The target is a dimethyladenosine transferase from Actinomycetes, or possibly one domain of it. Its binding site combines a helical stretch bearing hydrophobic side chains with neighbouring strands and loops that mix aromatic and polar residues.

Target sequence: MATVTNVDKGKHAISRRVTVATDANTLFDIVADPHRHSQLDGSGTVKDNVKGPTRLGPGDKFSVGMKQFGVPYKITSTVTEFVDDAERKVLEWQHPMGHRWRWELVQTGPTSTEVTESFLYDTAKSPKILEVLGQTKANSKGITATLEKLSSKYS

The starting design, a minibinder of 67 residues: EILERLNKYSREELVDIAREMQRLAPEVYGPSFYIPFDYDNIDDLKRQIIRYRSAFNGDDFDDEEEE

In silico complex, binder last:
Amino acid sequence: MATVTNVDKGKHAISRRVTVATDANTLFDIVADPHRHSQLDGSGTVKDNVKGPTRLGPGDKFSVGMKQFGVPYKITSTVTEFVDDAERKVLEWQHPMGHRWRWELVQTGPTSTEVTESFLYDTAKSPKILEVLGQTKANSKGITATLEKLSSKYS
Amino acid sequence: EILERLNKYSREELVDIAREMQRLAPEVYGPSFYIPFDYDNIDDLKRQIIRYRSAFNGDDFDDEEEE
Repeated sequence: MATVTNVDKGKHAISRRVTVATDANTLFDIVADPHRHSQLDGSGTVKDNVKGPTRLGPGDKFSVGMKQFGVPYKITSTVTEFVDDAERKVLEWQHPMGHRWRWELVQTGPTSTEVTESFLYDTAKSPKILEVLGQTKANSKGITATLEKLSSKYS
Repeated sequence: EILERLNKYSREELVDIAREMQRLAPEVYGPSFYIPFDYDNIDDLKRQIIRYRSAFNGDDFDDEEEE
């Protein structure tokens, strides 16, 4: 069973890494399709309010409508970095509040990929909001859970 | 828990956070959106901060969050 480990990406960054027993293309097909992101969290629910391309590319946008404690909201994110090389893939998008989510995939064998998921809030408009409200702690747990589910899916 | 976290902050600090959320709310909820904070009522301030906070994180993978 692969172990999720910390990666140091500096101040205002939470980054975790795991090795997943599949190729980078298979993983990138999931990560680059915002309509499939719910599969990473294990819900299985089709989210009718996800809008955007089925494969993100440079500068693309996608939107997710959500509801928390009865308050609806819609978040439109923009792709800020995109690399789709055979053995190395990067997908990064930026939230309207300025923080970024980043996926890095490095293929280490025919059925082995090193997956790094990062929450980068050095670019956030208010890192104080994220830290005071406990969102950085919640995102840290969410990253670990997501990577554990991903590793388990292909074990 | 988020309420226990908010209880650790002074009234002034919570007002500062609420004002930051209000300033940034149009970028998340739309240009006309206004969060109905009651700055004279600290318990209401905490409730509204809790109610509106998740959009400021905006994570597609937030089903796994523990609060």

All structures and outcomes described here are computed predictions, and none has been tested experimentally.

At the start, Ile2, Tyr9, Ile17 and Met21 of the binder cover a helical patch formed by target Ile129, Val132 and Leu133. Binder Tyr29 and Ala55 lie against target Tyr73, while binder Phe56 spans target Met97 and Ile129. An acidic tail follows the binder's third helix. Every substitution below is in the binder, and each mutant is made from, and compared with, the best design so far.

What does Phe61Tyr do in the binder's tail?

Result: Predicted affinity rises, and the substitution is kept. Phe61 rests on target His37 and Trp93. In the mutant the pose shifts, and Tyr61 settles among target Trp101, Gly142 and Ile143, hydrogen bonding to Glu117 and Thr146 and, through backbone bonds, to Gln135 and Asn139. Tyrosine probably suits this spot because it offers both a ring to bury and a hydroxyl for polar partners.

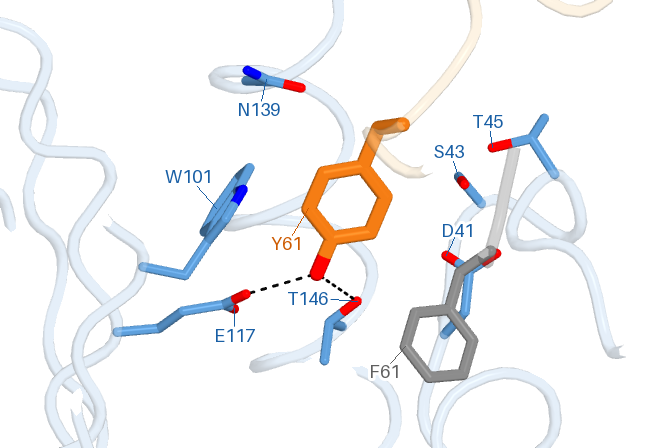
Phe61Tyr with the old binder laid onto the new pose, showing the old side chain in gray, the new in orange, and target residues including Trp101, Glu117 and Thr146 in blue. Here and below, any dashes link polar atoms that lie close in one sampled model; the discussion ignores those that don't recur across predictions.

How does Asp59Val, also in the tail, fare?

Result: It brings a predicted loss. Asp59 touches target Val64 and Ile75 and hydrogen bonds to His95, whereas valine leans on Trp101. Binder Asp60 also loses its hydrogen bonds to target His99 and Trp101, suggesting that the change disturbs a wider polar network.

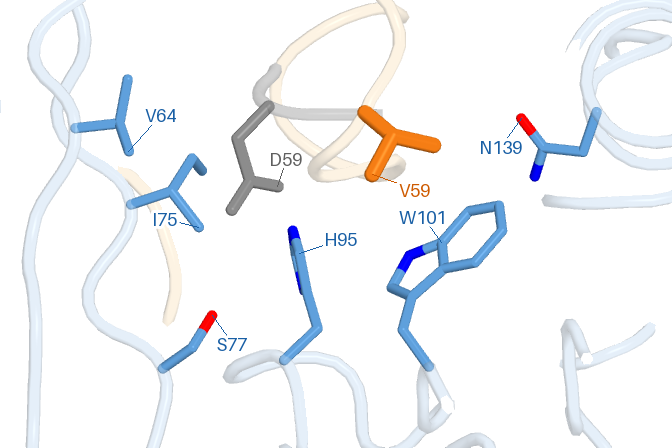
Asp59Val, with target Val64, Ile75, His95 and Trp101.

What follows from Asn57Asp, at the end of the third helix?

Result: Predicted affinity is lower. Aspartate still touches target Gln135 but lacks asparagine's hydrogen bond to it. The shapes are similar, so the likely cause is the exchange of a neutral amide, able to donate hydrogen bonds, for a negative charge.

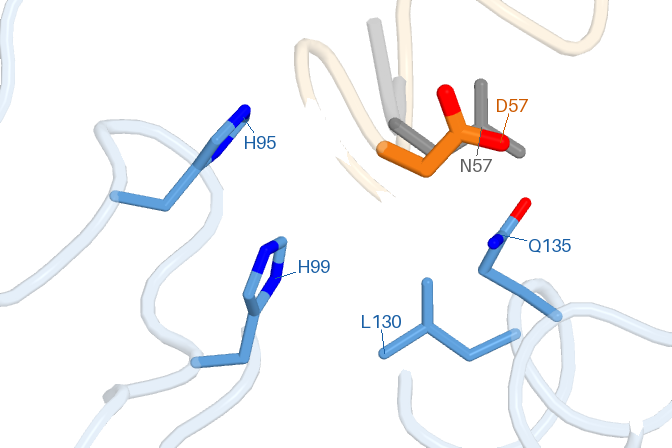
Asn57Asp, with target His95, His99, Leu130 and Gln135.

And Asn57Tyr at the same position?

Result: Predicted affinity is about the same, and Asn57 stays. The hydrogen bond to target Gln135 disappears again, but the ring reaches Met97, His99, Ile129 and Leu130. This extra packing may offset the missing bond.

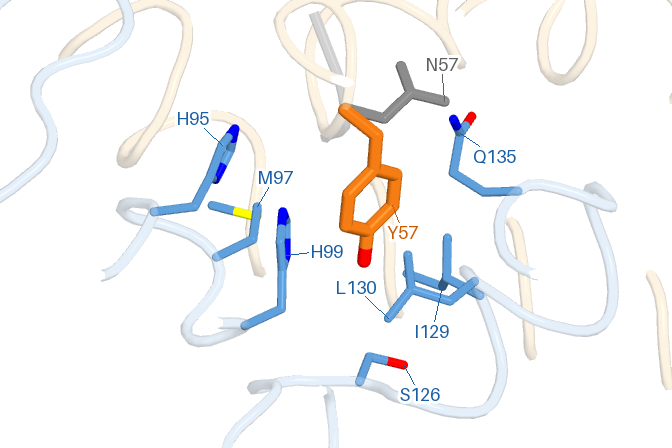
Asn57Tyr, with target Met97, His99, Ile129, Leu130 and Gln135.

What is the effect of Ala55Met in the third helix?

Result: This is a predicted gain, and Met55 is carried forward. Alanine sits against target Tyr73, while methionine only grazes Tyr73, Ile75, His95 and Met97. Nearby, binder Asn57 trades its contact with target Gln135 for a backbone hydrogen bond to His95. Methionine's own light contacts do not clearly explain the gain.

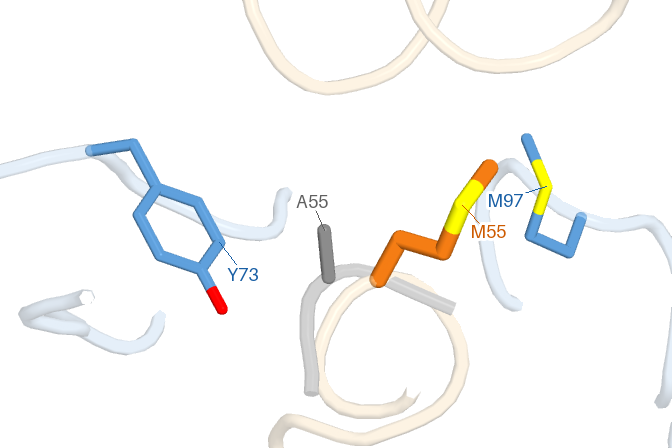
Ala55Met, with target Tyr73 and Met97.

With Met55 in place, what does Asp59Val do?

Result: Predicted affinity falls again. Here Asp59 touches target Phe62 and hydrogen bonds to Trp93, whereas valine merely brushes Val46 and Asn139. The pose shifts, and binder Asp60 loses its bond to target His99. Losses in both settings suggest that position 59 needs a polar side chain.

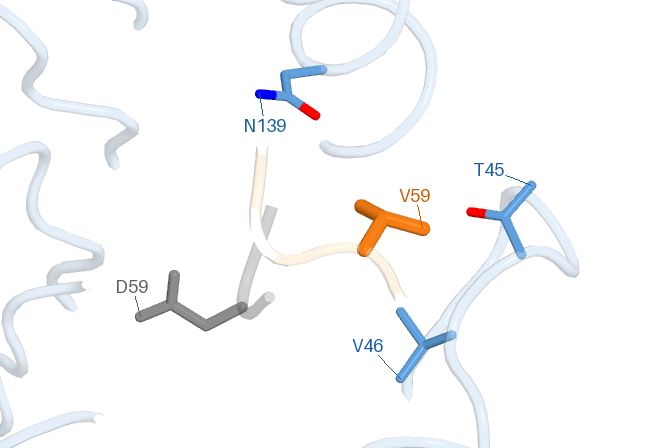
Asp59Val with the old binder laid onto the new pose, beside target Thr45, Val46 and Asn139.

What happens with Phe33Leu, in the loop after the second helix?

Result: Predicted affinity is much higher, making this mutant the best design so far. Neither side chain keeps a consistent contact with the target, so direct packing cannot account for it. Binder Val28 gains contact with target Pro96 and Lys125, while binder Glu27 loses its salt bridge to Lys125. Leucine may act indirectly, by changing how the second helix sits.

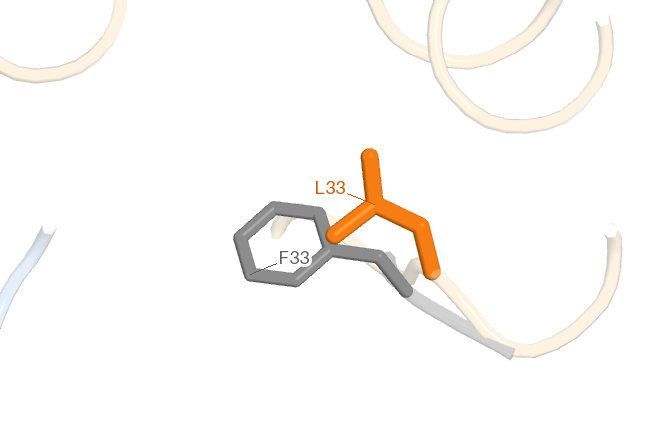
Phe33Leu, with no target residue near enough to be drawn.

How do Ile49Met + Arg51Ala + Glu66Ile, in the third helix and tail, fare together?

Result: Predicted affinity rises, and all three are kept. Met49, like isoleucine, only skims target Leu133. Ala51 retains the backbone hydrogen bond to target Gln68 but gives up arginine's contact with Phe69. Ile66 grazes target Ala145, where glutamate has no lasting partner. Elsewhere, binder Leu6, Met21 and Leu33 gain contact with target Val132, Leu133 and Tyr73, respectively. Broader hydrophobic packing may be responsible, but no single substitution can be credited.

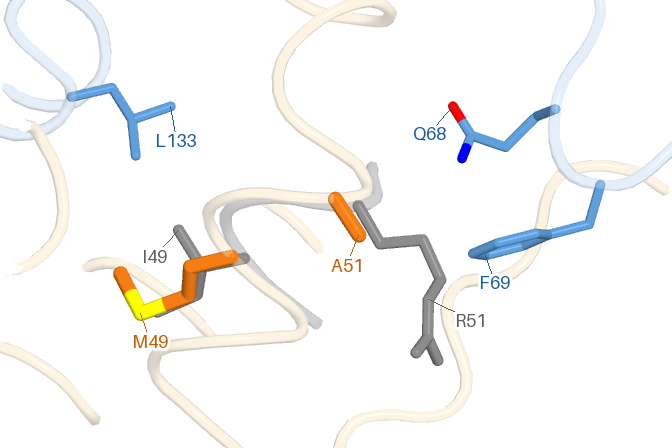
Arg51Ala + Ile49Met, with target Gln68, Phe69 and Leu133.

What comes of Ile2Val + Tyr29Arg + Tyr52Gly, one in each helix?

Result: The predicted loss is large. Val2 still meets target Leu133. Arg29 keeps target Tyr73 and reaches Val71 and the Gln68 backbone, but leaves Ile75 and Pro96. Gly52 retains little of tyrosine's contact with target Gln68 and Phe69. Removing the rings probably costs packing, and glycine may loosen the helix, though these effects cannot be separated.

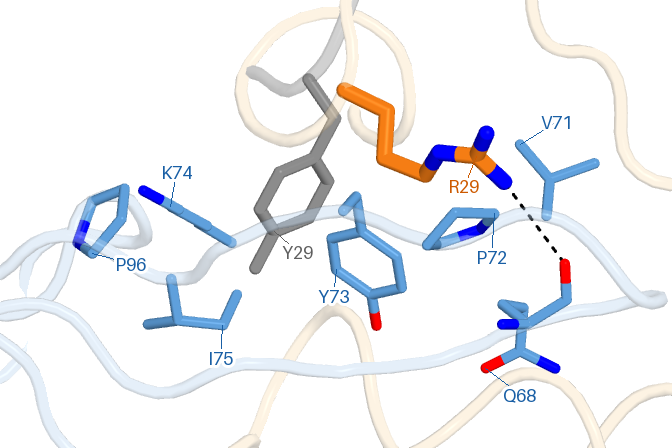
Tyr29Arg, with target Gln68, Val71, Tyr73, Ile75 and Pro96.

What about Val28Tyr + Tyr29Asn + Phe56Asp, in the second and third helices?

Result: Predicted affinity falls sharply, and the pose shifts. Tyr28 keeps target Met97 but not Pro96 or Lys125, and Asn29 has no stable contact. Asp56 hydrogen bonds to target His95 in place of phenylalanine's packing against Met97 and Ile129. Together, the substitutions plausibly leave a largely nonpolar surface poorly covered.

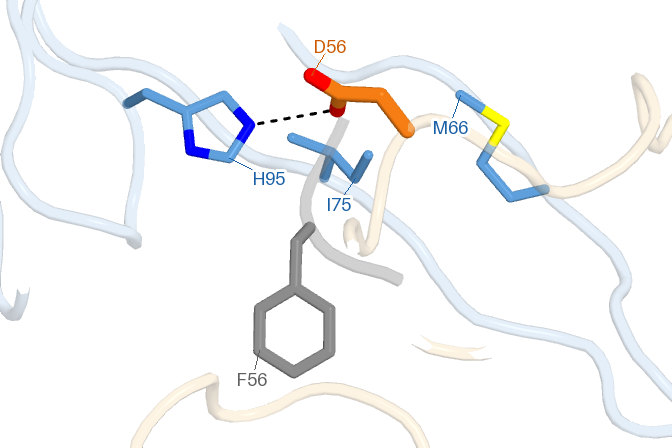
Phe56Asp with the old binder laid onto the new pose, beside target Met66, Ile75 and His95.

What does Tyr52Ile do on its own?

Result: Predicted affinity is lower. Isoleucine meets the same target residues, Gln68 and Phe69, so the partners alone do not explain it. A flat ring may fit them better than a branched side chain, and binder Gly58 also loses its backbone hydrogen bond to target His95.

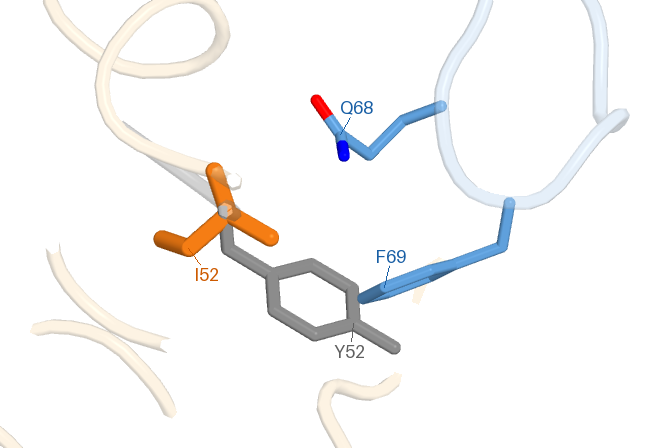
Tyr52Ile, with target Gln68 and Phe69.

How does the design respond to the loop and tail substitutions Leu33Trp + Asp60Met + Asp63Ser?

Result: Predicted affinity hardly moves, and none is adopted. Trp33 adds target Gln68 to leucine's contacts with Val71 and Tyr73. Met60 lies against target Val46 and Trp101, giving up aspartate's hydrogen bonds to His99, Trp101 and Asn139. Ser63 only brushes the area around target Ala138, where Asp63 rests. New packing may balance the lost bonds.

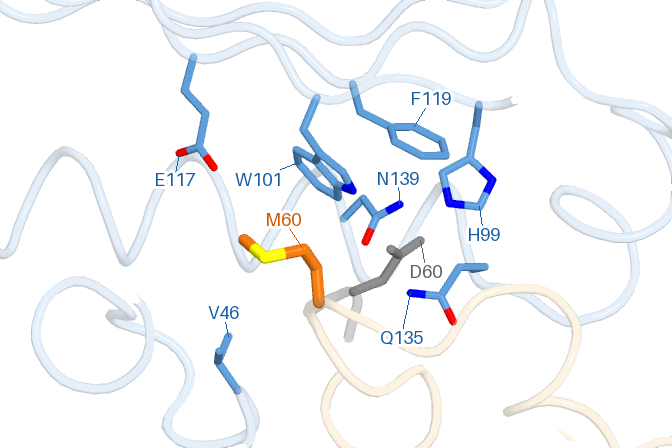
Asp60Met, with target Val46, His99, Trp101 and Asn139.

What is the effect of Tyr9Met + Ile17Leu + Ala51Gly?

Result: There is little change in predicted affinity, so the best design so far stands. Met9, in the first loop, still touches target Val132, and Leu17, in the second helix, still covers Lys128, Ile129 and Val132. Gly51 preserves the backbone hydrogen bond to target Gln68. The helical patch appears to accept different hydrophobic shapes, and the backbone bond needs no side chain at 51.

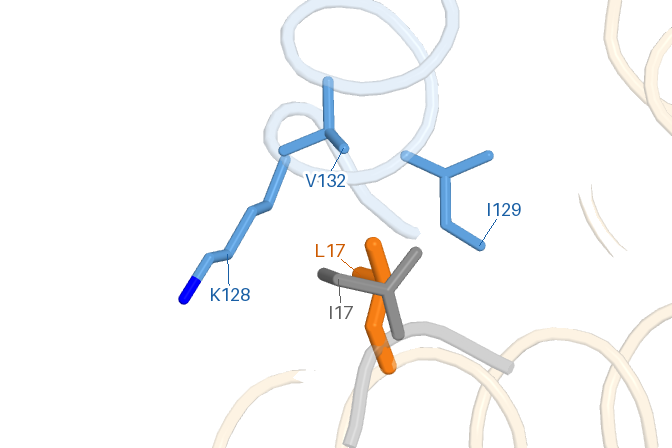
Ile17Leu, with target Lys128, Ile129 and Val132.

What happens with Ser54Thr in the third helix?

Result: Predicted affinity stays roughly level, and Ser54 remains. Serine lightly touches target Met66, Gln68, Tyr73 and Ile75, while threonine hydrogen bonds to Gln68. Such a bond may bring little net benefit when it replaces bonds to water.

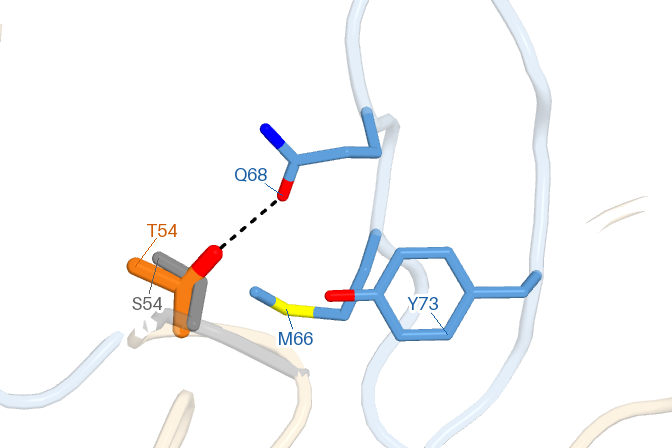
Ser54Thr, with target Met66, Gln68 and Tyr73.

How does Asn57Arg fare?

Result: It gives a predicted loss. In the best design so far, Asn57 again hydrogen bonds to target Gln135. Arginine touches Gln135 without that bond and makes a backbone hydrogen bond to target His95, while binder Gly58 loses its own. Since aspartate also lowers predicted affinity and tyrosine does not, this position may prefer an uncharged residue.

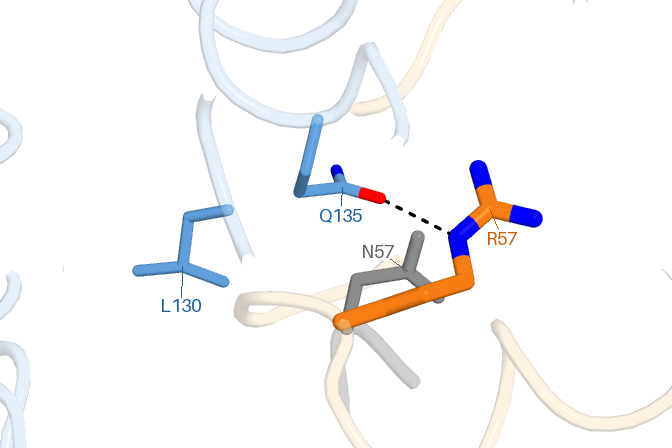
Asn57Arg, with target Leu130 and Gln135.

What follows from Met21Phe + Ser54Trp + Met55Ser, in the second and third helices?

Result: Predicted affinity is far lower. Phe21 only grazes target Ile129, where methionine covers Ile129 and Leu133. Trp54 presses on target Gln68, and Ser55 leaves Gln68, stays against Tyr73 and moves its backbone hydrogen bond from Tyr73 to His95. The pose shifts, and binder Asp60 loses its bond to target Asn139. The bulky rings may force the shift, but the losses cannot be pinned on one substitution.

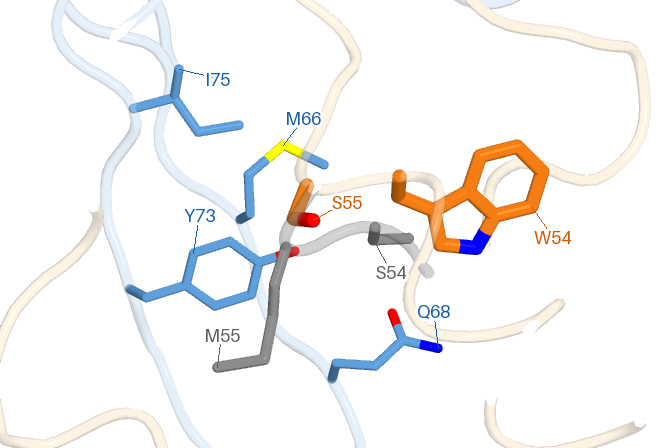
Met55Ser + Ser54Trp, with target Met66, Gln68, Tyr73 and Ile75.

What does Asp63Asn do in the tail?

Result: Predicted affinity is essentially unchanged, and Asp63 is retained. Contact with target Ala138 gives way to a hydrogen bond with Gln135. The negative charge seems dispensable here, which agrees with the mutant containing Ser63.

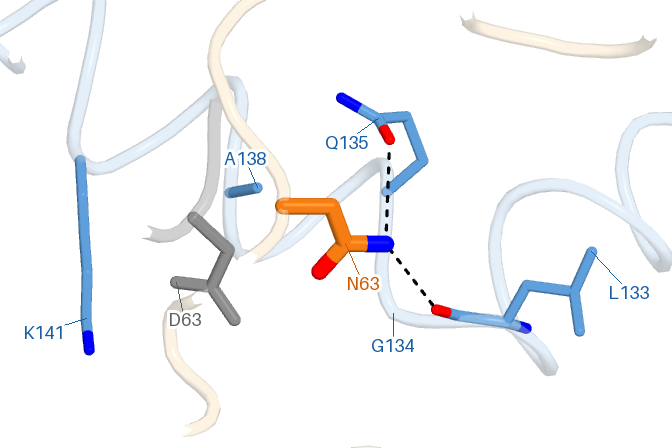
Asp63Asn, with target Gly134, Gln135, Ala138 and Lys141.

What comes of Tyr29Phe in the second helix?

Result: Predicted affinity falls. The ring stays against target Tyr73 and Ile75 but exchanges Pro96 for Met97, and binder Asp60 loses packing with target Gln135 and Asn139. Tyr29 shows no hydrogen bond to the target, so the role of its hydroxyl is uncertain; it may help position the ring.

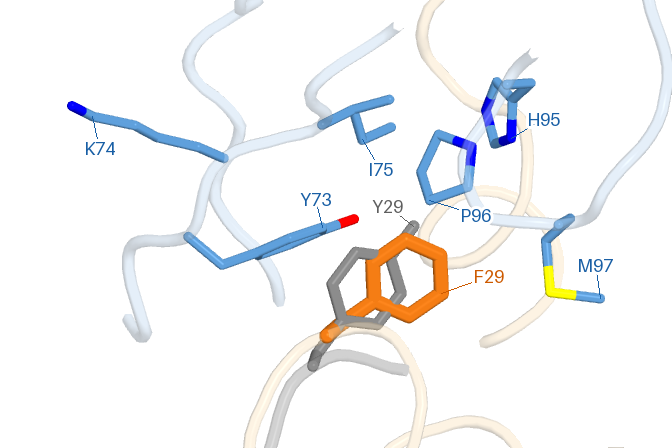
Tyr29Phe, with target Tyr73, Ile75, Pro96 and Met97.

The best design overall carries Phe33Leu + Ile49Met + Arg51Ala + Ala55Met + Phe61Tyr + Glu66Ile. Its predicted affinity is far higher than that of the starting design, and its interface is modelled with confidence.

Final sequence: EILERLNKYSREELVDIAREMQRLAPEVYGPSLYIPFDYDNIDDLKRQMIAYRSMFNGDDYDDEEIE

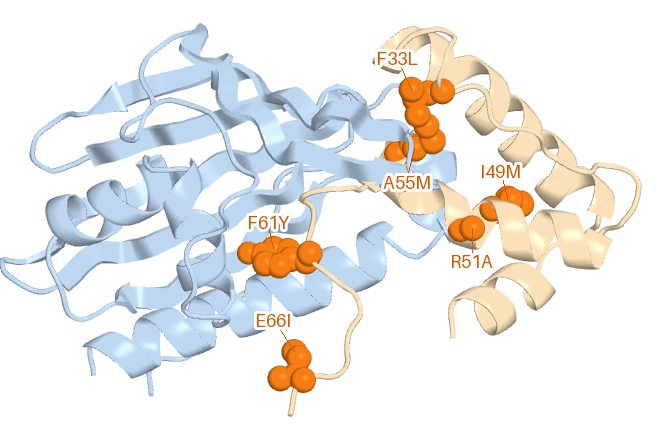
The whole final complex, with the target in pale blue, the binder in pale orange and side chains that differ from the start as orange spheres.

The predictions favor a binder that covers the target's helical patch, Ile129, Val132 and Leu133, with hydrophobic side chains at positions 2, 6, 9, 17 and 21, allowing some freedom of shape at 9 and 17. Binder Val28 and Phe56 extend this cover to target Met97. Tyrosine is favored at 29, against target Tyr73, Ile75 and Pro96, and at 52, against Gln68 and Phe69. Leucine at 33 and methionine at 55 each bring a predicted gain, and both end up beside target Tyr73.

In and near the tail, the predictions favor tyrosine at 61, which combines packing with hydrogen bonds to target Glu117 and Thr146, along with an uncharged residue at 57 and aspartate over valine at 59. Positions 60 and 63 appear more tolerant, and small residues serve at 51 and 54. The predictions argue against a charge at 57 and against replacing the tyrosines at 29 and 52. Less certainly, because the evidence comes from combined substitutions, they also disfavor aspartate at 56 and bulky rings at 21 and 54.